Substitutions in a minibinder against a Dabb family protein

Target, a Dabb family protein from Bacillaceae: MVEHLTFINFGNEEIEDKKVDLIDKIKAFNNHIPGVIDAQAGENFKEGFDFGISIRFKDKKSFEEYIPHPKHQEVASLLREMEMSDFTVVDFEF

Starting binder, 88 residues: SAEKARKKRNKKIVHKEMKPARATLKALVAEQKRLGGGKLSPADKQVAFKQFDALMKPKVAEMRGKYSPELVAIFEKNLDVAKRAYQQ

Backbone model:
């Protein structure tokens, strides 16, 4: 299995409606993207980064096919519009 | 505190200054995609990023004359983050 973790800070505070849309789109990935086992996203309720995304894939091949997938690109475009001030990614097999 | 107020003000200024920079980067990436027939290879992205870096050099120099080193460092970090967002 592959876990794809993304942690984000937003540079703009006027994006609450976009956060709701983002969460809904990410949580729907396992319904639309082959090989996605689970997808969760939400605001951090503690200190650190503002927002977290966790996507679990069946294997590395499924992760590689996710990258060009239209539903992923839609989310990538939305994140660019949300003006991220920082983000970091961790990808690991288990 | 005075430190919290300064950081909040710096973040707000950086956000404002980043708007035209983000628009420039988006336009440069879109042009490379158009030239590639609707596709955007890793090499095409690097062309856009090199063009962006060249355009941002005089902007950063202008900001160094206007703002604190701390604020300019945050702006430069945001430029890097904006480019990285196209590599995901």
């Amino acid at each position: 299995m592959v876990e794809h973790l993304t942690f984000i800070n937003f540079g703009n505070e006027e994006i609450e409606d976009k956060k709701v849309d983002l969460i809904d789109k990410i949580k729907a990935f396992n319904n639309h993207i082959p090989g996605v086992i689970d997808a969760q996203a939400g605001e951090n309720f503690k200190e650190g980064f503002d927002f977290g995304i966790s996507i679990r894939f069946k294997d590395k091949k499924s992760f590689e096919e996710y990258i060009p997938h239209p539903k992923h690109q839609e989310v990538a475009s939305l994140l660019r519009e949300m003006e991220m001030s920082d983000f970091t990614v961790v990808d690991f097999e288990f | 505190s005075a430190e919290k107020a300064r950081k909040k003000r710096n973040k707000k200024i950086v956000h404002k200054e980043m708007k035209p920079a983000r628009a420039t980067l988006k336009a440069l990436v879109a042009e490379q995609k158009r030239l590639g027939g609707g596709k955007l290879s890793p090499a095409d992205k690097q062309v856009a990023f090199k063009q962006f870096d060249a355009l941002m050099k005089p902007k950063v120099a202008e900001m160094r004359g206007k703002y604190s080193p701390e604020l300019v460092a945050i702006f430069e970090k945001n430029l890097d983050v904006a480019k990285r967002a196209y590599q995901q």

The site combined a target strand (Ser85 to Val89), two loop segments (Gly11 to Glu13, and Glu83 with Met84) and helical residues including Arg80. The binder met it with its first and third helices. All structures were computed, and each effect came from comparing predicted interfaces, with nothing measured. Substitutions were always in the binder, and each variant was built on and compared with the reference, the best design up to that point.

The first variant had lysine in place of His15 and glutamate in place of Arg22, both in helix 1. His15 had packed on target Asn12 and hydrogen-bonded to Glu83, while Arg22 had touched target Glu83 and bonded to the Met84 backbone. Predicted binding was greatly reduced, and the model could not place the binder reliably. A carboxylate beside target Glu83 may have been repelled, though losing the histidine could also have mattered.

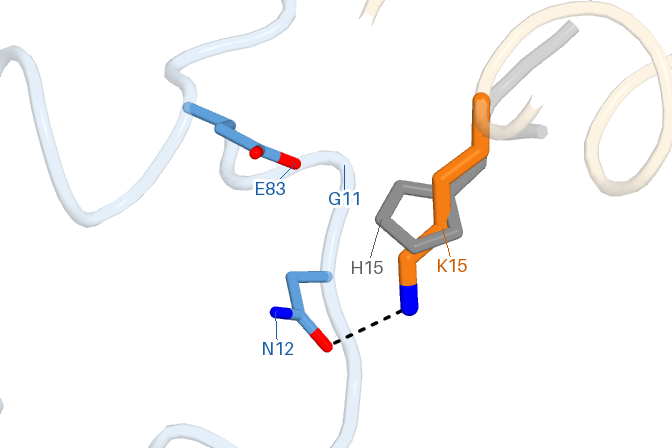
Lysine in place of His15 near target Gly11, Asn12 and Glu83, with the old side chain gray, the new one orange and target residues blue. These views use one predicted model apiece and draw its polar contacts as dashes; only those that persist from model to model count as bonds in the text.

In helix 3, glycine in place of Arg84 was paired with lysine in place of Tyr86. Arg84 had rested against target Phe87 and hydrogen-bonded to its backbone, and Tyr86 had lain against target Arg80. This was a far poorer predicted binder, with no dependable pose. Glycine offers no side chain for either interaction, and lysine probably brought positive charge close to target Arg80.

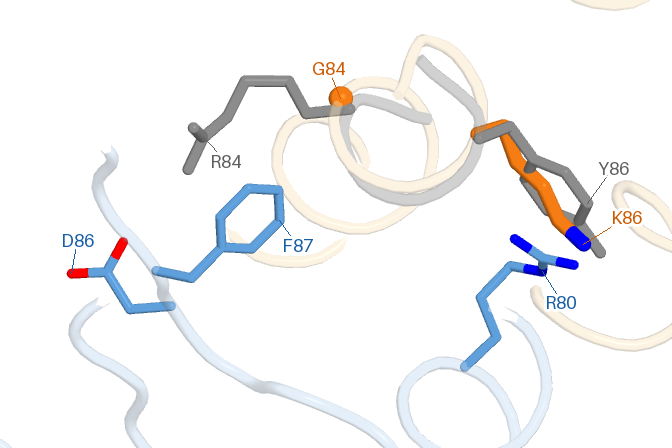
Glycine in place of Arg84 and lysine in place of Tyr86, overlaid on the reference pose with target Arg80, Asp86 and Phe87.

Glycine in place of Ala85 and leucine in place of Tyr86 altered two residues that packed on target Arg80. The pair was predicted to impair binding severely, leaving the binder's position uncertain. Glycine may have loosened the helix end, and leucine lacks the flat ring that can support an arginine.

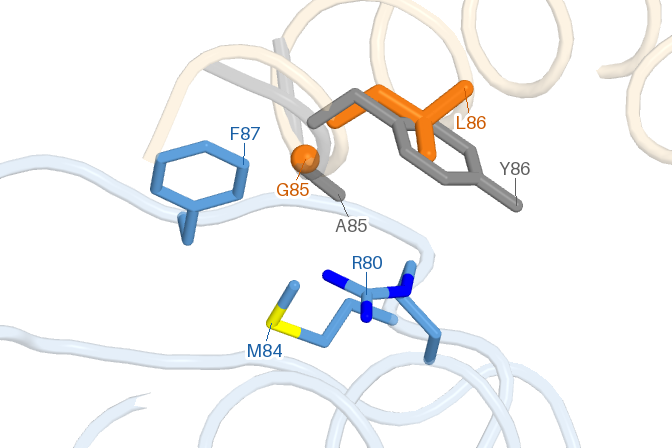
Glycine in place of Ala85 and leucine in place of Tyr86, with target Arg80, Met84 and Phe87.

Glycine in place of Arg84 was tried again, with arginine in place of Ala85, changing the residues that touched target Phe87 and Arg80, respectively. Predicted binding was sharply reduced, and no convincing complex emerged. Moving the arginine one position along presumably gave up the backbone bond while crowding a like charge against target Arg80.

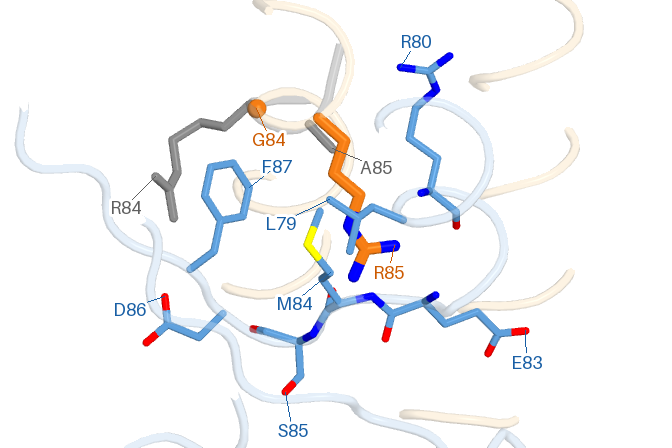
Arginine in place of Ala85 and glycine in place of Arg84, overlaid on the reference pose with target Arg80, Met84 and Phe87.

The next variant carried tyrosine in place of Arg22 and lysine in place of Leu35, both in helix 1. Arg22 had contacted target Glu83 and the Met84 backbone, whereas Leu35 had no lasting contact. Predicted binding was improved, and this became the reference. Tyr22 packed on target Glu83 without the backbone bond, and Lys35 did not engage the target. The ring may have given the glutamate a firmer surface to rest on, but the two substitutions were not separated. In this reference, the binder's Ala85 also made a backbone hydrogen bond to target Arg80.

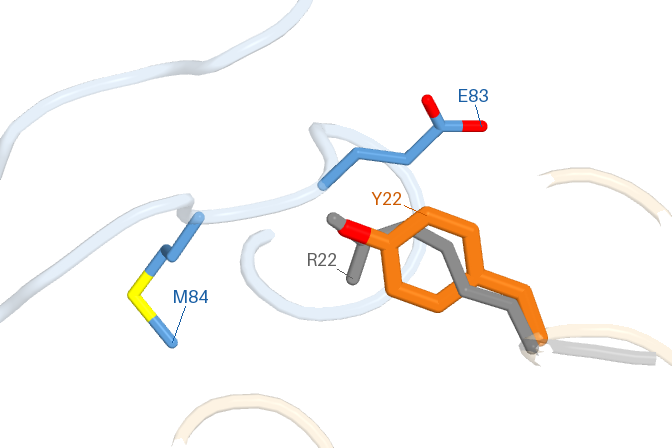
Tyrosine in place of Arg22, with target Glu83 and Met84.

Glutamate in place of Lys16 (helix 1) and glutamine in place of Glu76 (helix 3) changed residues with no persistent target contact. Predicted binding was essentially unchanged, and the reference was kept. Neither new residue engaged the target. The binder's Lys19 lost its salt bridge to target Glu83, and Ala85 its bond to target Arg80, suggesting that neither interaction was indispensable.

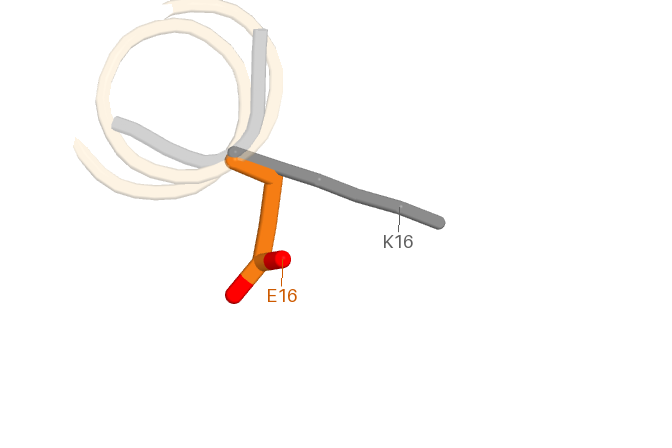
Glutamate in place of Lys16, with no target residue near enough to draw.

Phenylalanine in place of Lys19 came with asparagine in place of the terminal Gln88. Lys19 had packed on target Glu83 and formed a salt bridge with it, and Gln88 had leaned on target Phe87. The result was a much poorer predicted binder. Phe19 only grazed target Glu83, and Asn88 merely brushed target His72 and Gln73. Since the salt bridge had seemed expendable, lost packing at either position may have counted for more than charge.

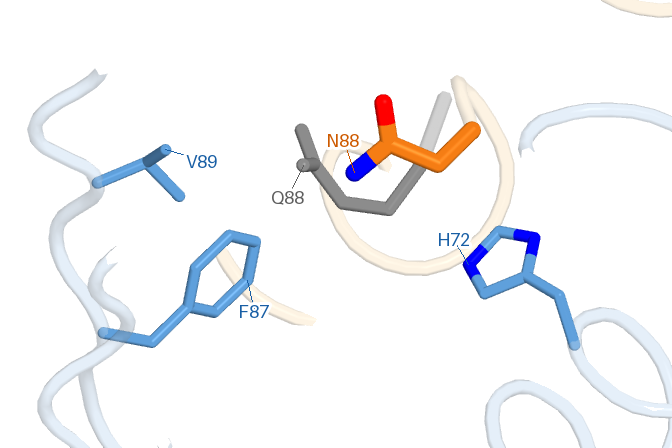
Asparagine in place of Gln88, with target His72, Phe87 and Val89.

Glutamine in place of Lys77 and arginine in place of Asn78 faced the target strand, where Lys77 had formed a salt bridge with Asp86 and Asn78 had packed on Ser85. Predicted binding was reduced. Gln77 hydrogen-bonded to the backbone of target Ser85, Arg78 still touched that serine, and Ala85 lost its bond to target Arg80. A neutral hydrogen bond may have been a poor exchange for the charge pair.

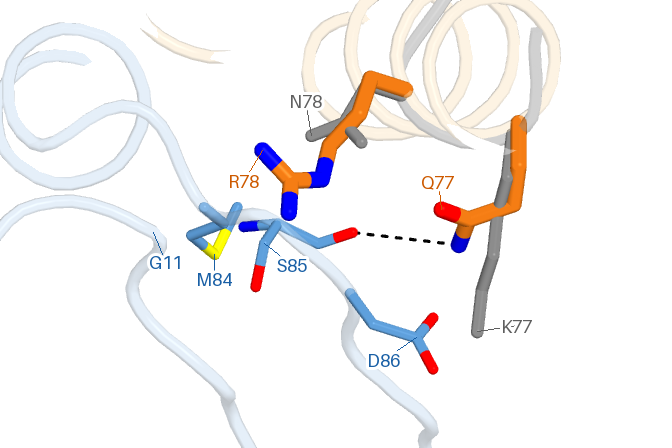
Glutamine in place of Lys77 and arginine in place of Asn78, with target Gly11, Met84, Ser85 and Asp86.

Asparagine in place of His15 and aspartate in place of Asn78 changed the partners of target Asn12 and Glu83, and of target Ser85, respectively. Together they were predicted to impair binding heavily. Asn15 shifted to target Gly11, bonding to its backbone, while Asp78 hardly reached target Ser85. The binder's Lys77 left target Asp86 for the Ser85 backbone, Arg84 took over the salt bridge, and Val81 lost contact with target Met84. An added negative charge near this acidic surface may have helped unsettle the interface.

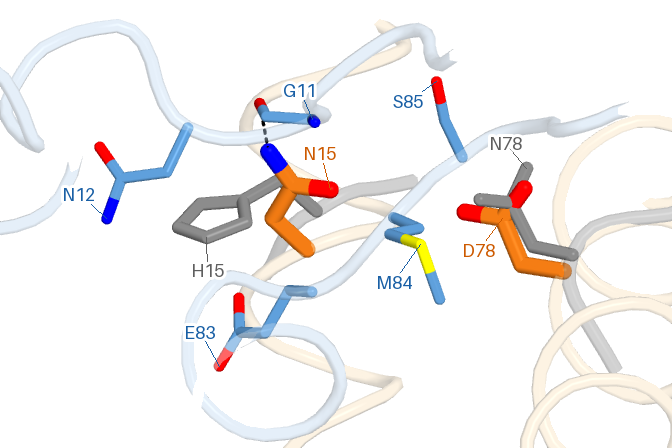
Asparagine in place of His15 and aspartate in place of Asn78, with target Gly11, Asn12, Glu83 and Ser85.

Tryptophan in place of Val81 was combined with leucine in place of Arg84. Val81 had sat centrally against the target stretch from Met84 to Phe87, and Arg84 had bonded to the target's Phe87 backbone. Predicted binding was drastically reduced, with no trustworthy placement. Tryptophan was probably too bulky for so close an approach, and a leucine side chain cannot donate a hydrogen bond.

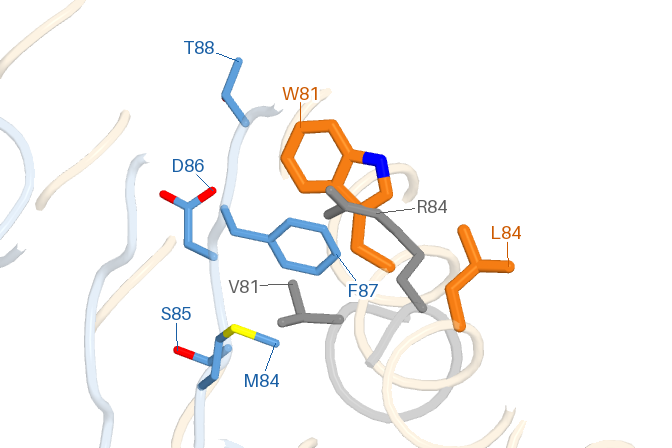
Tryptophan in place of Val81 and leucine in place of Arg84, with target Met84 through Thr88.

Another variant had histidine in place of Lys11, which had touched target Gly11 from helix 1, and methionine in place of Ala85, which had packed on and bonded to target Arg80. It was a far poorer predicted binder. His11 made no consistent contact. Met85 lost the backbone bond but reached target Ala76, Leu79, Arg80, Met84 and Phe87. Broader packing therefore did not ensure a better prediction, and the longer side chain may have disturbed the seating of the helix.

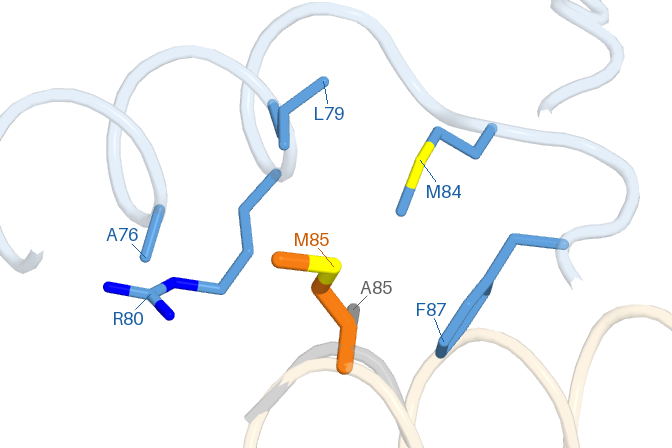
Methionine in place of Ala85, with target Ala76, Leu79, Arg80, Met84 and Phe87.

Leucine in place of Lys11 and tyrosine in place of Asn78 replaced residues packing on target Gly11 and Ser85, respectively. Predicted binding was strongly reduced. Leu11 did not hold the target, though Tyr78 stayed against target Ser85. Arg84 gained a salt bridge to target Asp86, and Ala85 lost its bond to target Arg80. These modest changes did not readily explain so large an effect.

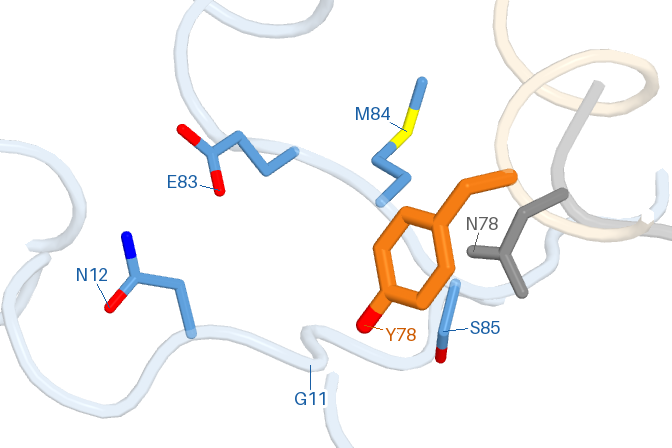
Tyrosine in place of Asn78, with target Gly11, Asn12, Glu83, Met84 and Ser85.

Lysine in place of His15 returned, this time with methionine in place of Arg84. The old residues had hydrogen-bonded to target Glu83 and the Phe87 backbone, respectively. The combination was predicted to impair binding greatly, and no reliable pose was found. Methionine has length but no side-chain donor, and flexible lysine may have been unable to reproduce the fit of the histidine ring.

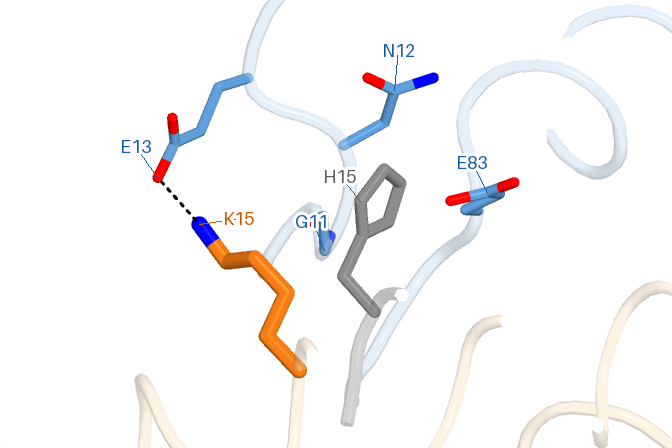
Lysine in place of His15, with target Gly11, Asn12, Glu13 and Glu83.

Histidine in place of Val81 and tyrosine in place of Arg84 put rings at two positions that had lain along the target strand, both touching Phe87. Predicted binding was severely reduced, and the model could not settle on a complex. As with tryptophan, a ring at binder position 81 may have been too large, although both variants also lacked Arg84.

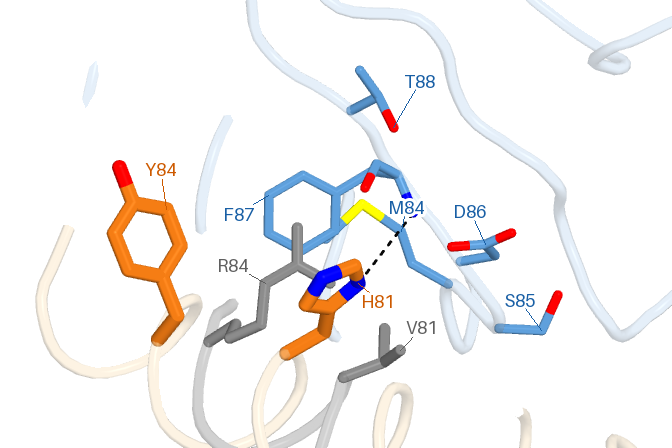
Histidine in place of Val81 and tyrosine in place of Arg84, with target Met84 through Thr88.

Glutamine in place of Met56 (helix 2) and leucine in place of Ile74 (helix 3) involved residues that did not regularly touch the target. This was a better predicted binder and became the reference, retaining Tyr22 and Lys35. Neither new residue engaged the target, so direct contacts did not explain the gain. An effect on the binder's own fold was possible, since leucine favors helices more than isoleucine does.

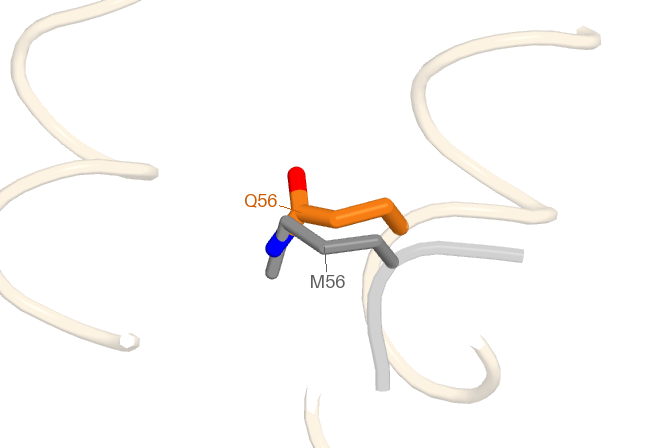
Glutamine in place of Met56, with no target residue within drawing range.

Arginine in place of Lys19 was paired with aspartate in place of Asn78. Lys19 had packed and paired with target Glu83, and Asn78 had rested on target Ser85. Predicted binding was much reduced. Arg19 made no sustained contact despite its positive charge, while Asp78 remained on target Ser85. Arginine may have fitted poorly, or the aspartate may have been repelled by nearby target carboxylates.

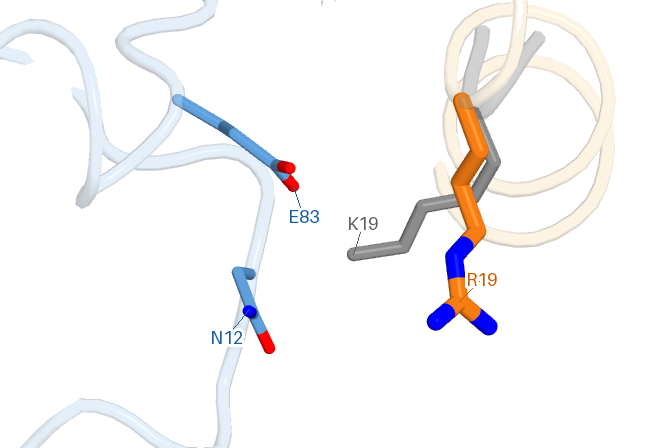
Arginine in place of Lys19, with target Asn12 and Glu83.

Glutamine in place of His15 accompanied glutamate in place of Ala85. His15 had packed on target Gly11 and Asn12 and bonded to Glu83, and Ala85 had packed on and bonded to target Arg80. The variant was a far poorer predicted binder. Gln15 kept its packing but bonded to target Asn12 instead. Glu85 touched target Arg80 and Met84 and bonded to the Arg80 backbone, without a salt bridge. Elsewhere, Lys11 regained contact with target Gly11, and Arg84 paired with target Asp86. Losing the bond to target Glu83, or burying a carboxylate, may have outweighed these gains.

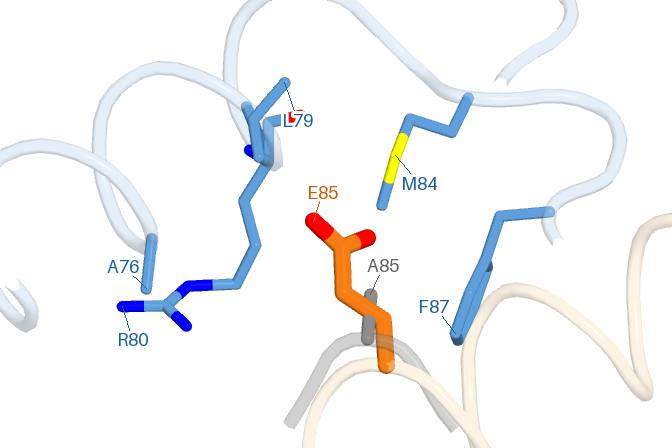
Glutamate in place of Ala85, with target Ala76, Leu79, Arg80, Met84 and Phe87.

The best design carried Tyr22, Lys35, Gln56 and Leu74. It was a far better predicted binder than the starting design, with a confidently modelled interface.

Final binder: SAEKARKKRNKKIVHKEMKPAYATLKALVAEQKRKGGGKLSPADKQVAFKQFDALQKPKVAEMRGKYSPELVALFEKNLDVAKRAYQQ

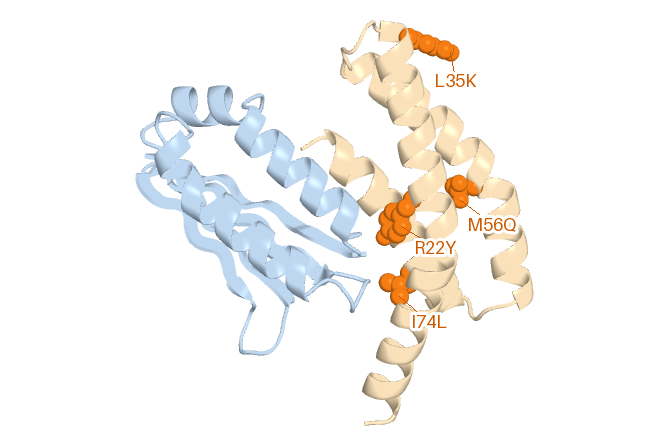
The final complex, with the target pale blue, the binder pale orange and side chains differing from the start as orange spheres.

Because substitutions came in pairs, preferences at single positions remained inferences. Around target Glu83, the predictions favored histidine at binder position 15 for hydrogen bonding, lysine at 19 for packing and charge, and tyrosine at 22. Along the target strand, they favored lysine at binder position 77 opposite Asp86, a small neutral asparagine at 78 against Ser85, a compact valine at 81, and arginine at 84 to reach the Phe87 backbone. They also favored alanine at binder position 85 and tyrosine at 86 against target Arg80, with glutamine at 88 on target Phe87.

The predictions disfavored variants with rings at binder position 81, larger side chains at 85, glycine near the end of helix 3, acidic residues at 22 or 78, or any tested replacement of Lys11, His15, Lys19 or Arg84. Overall, they favored preserving the close fit of helix 3 and seeking gains at the edge of the interface or away from it.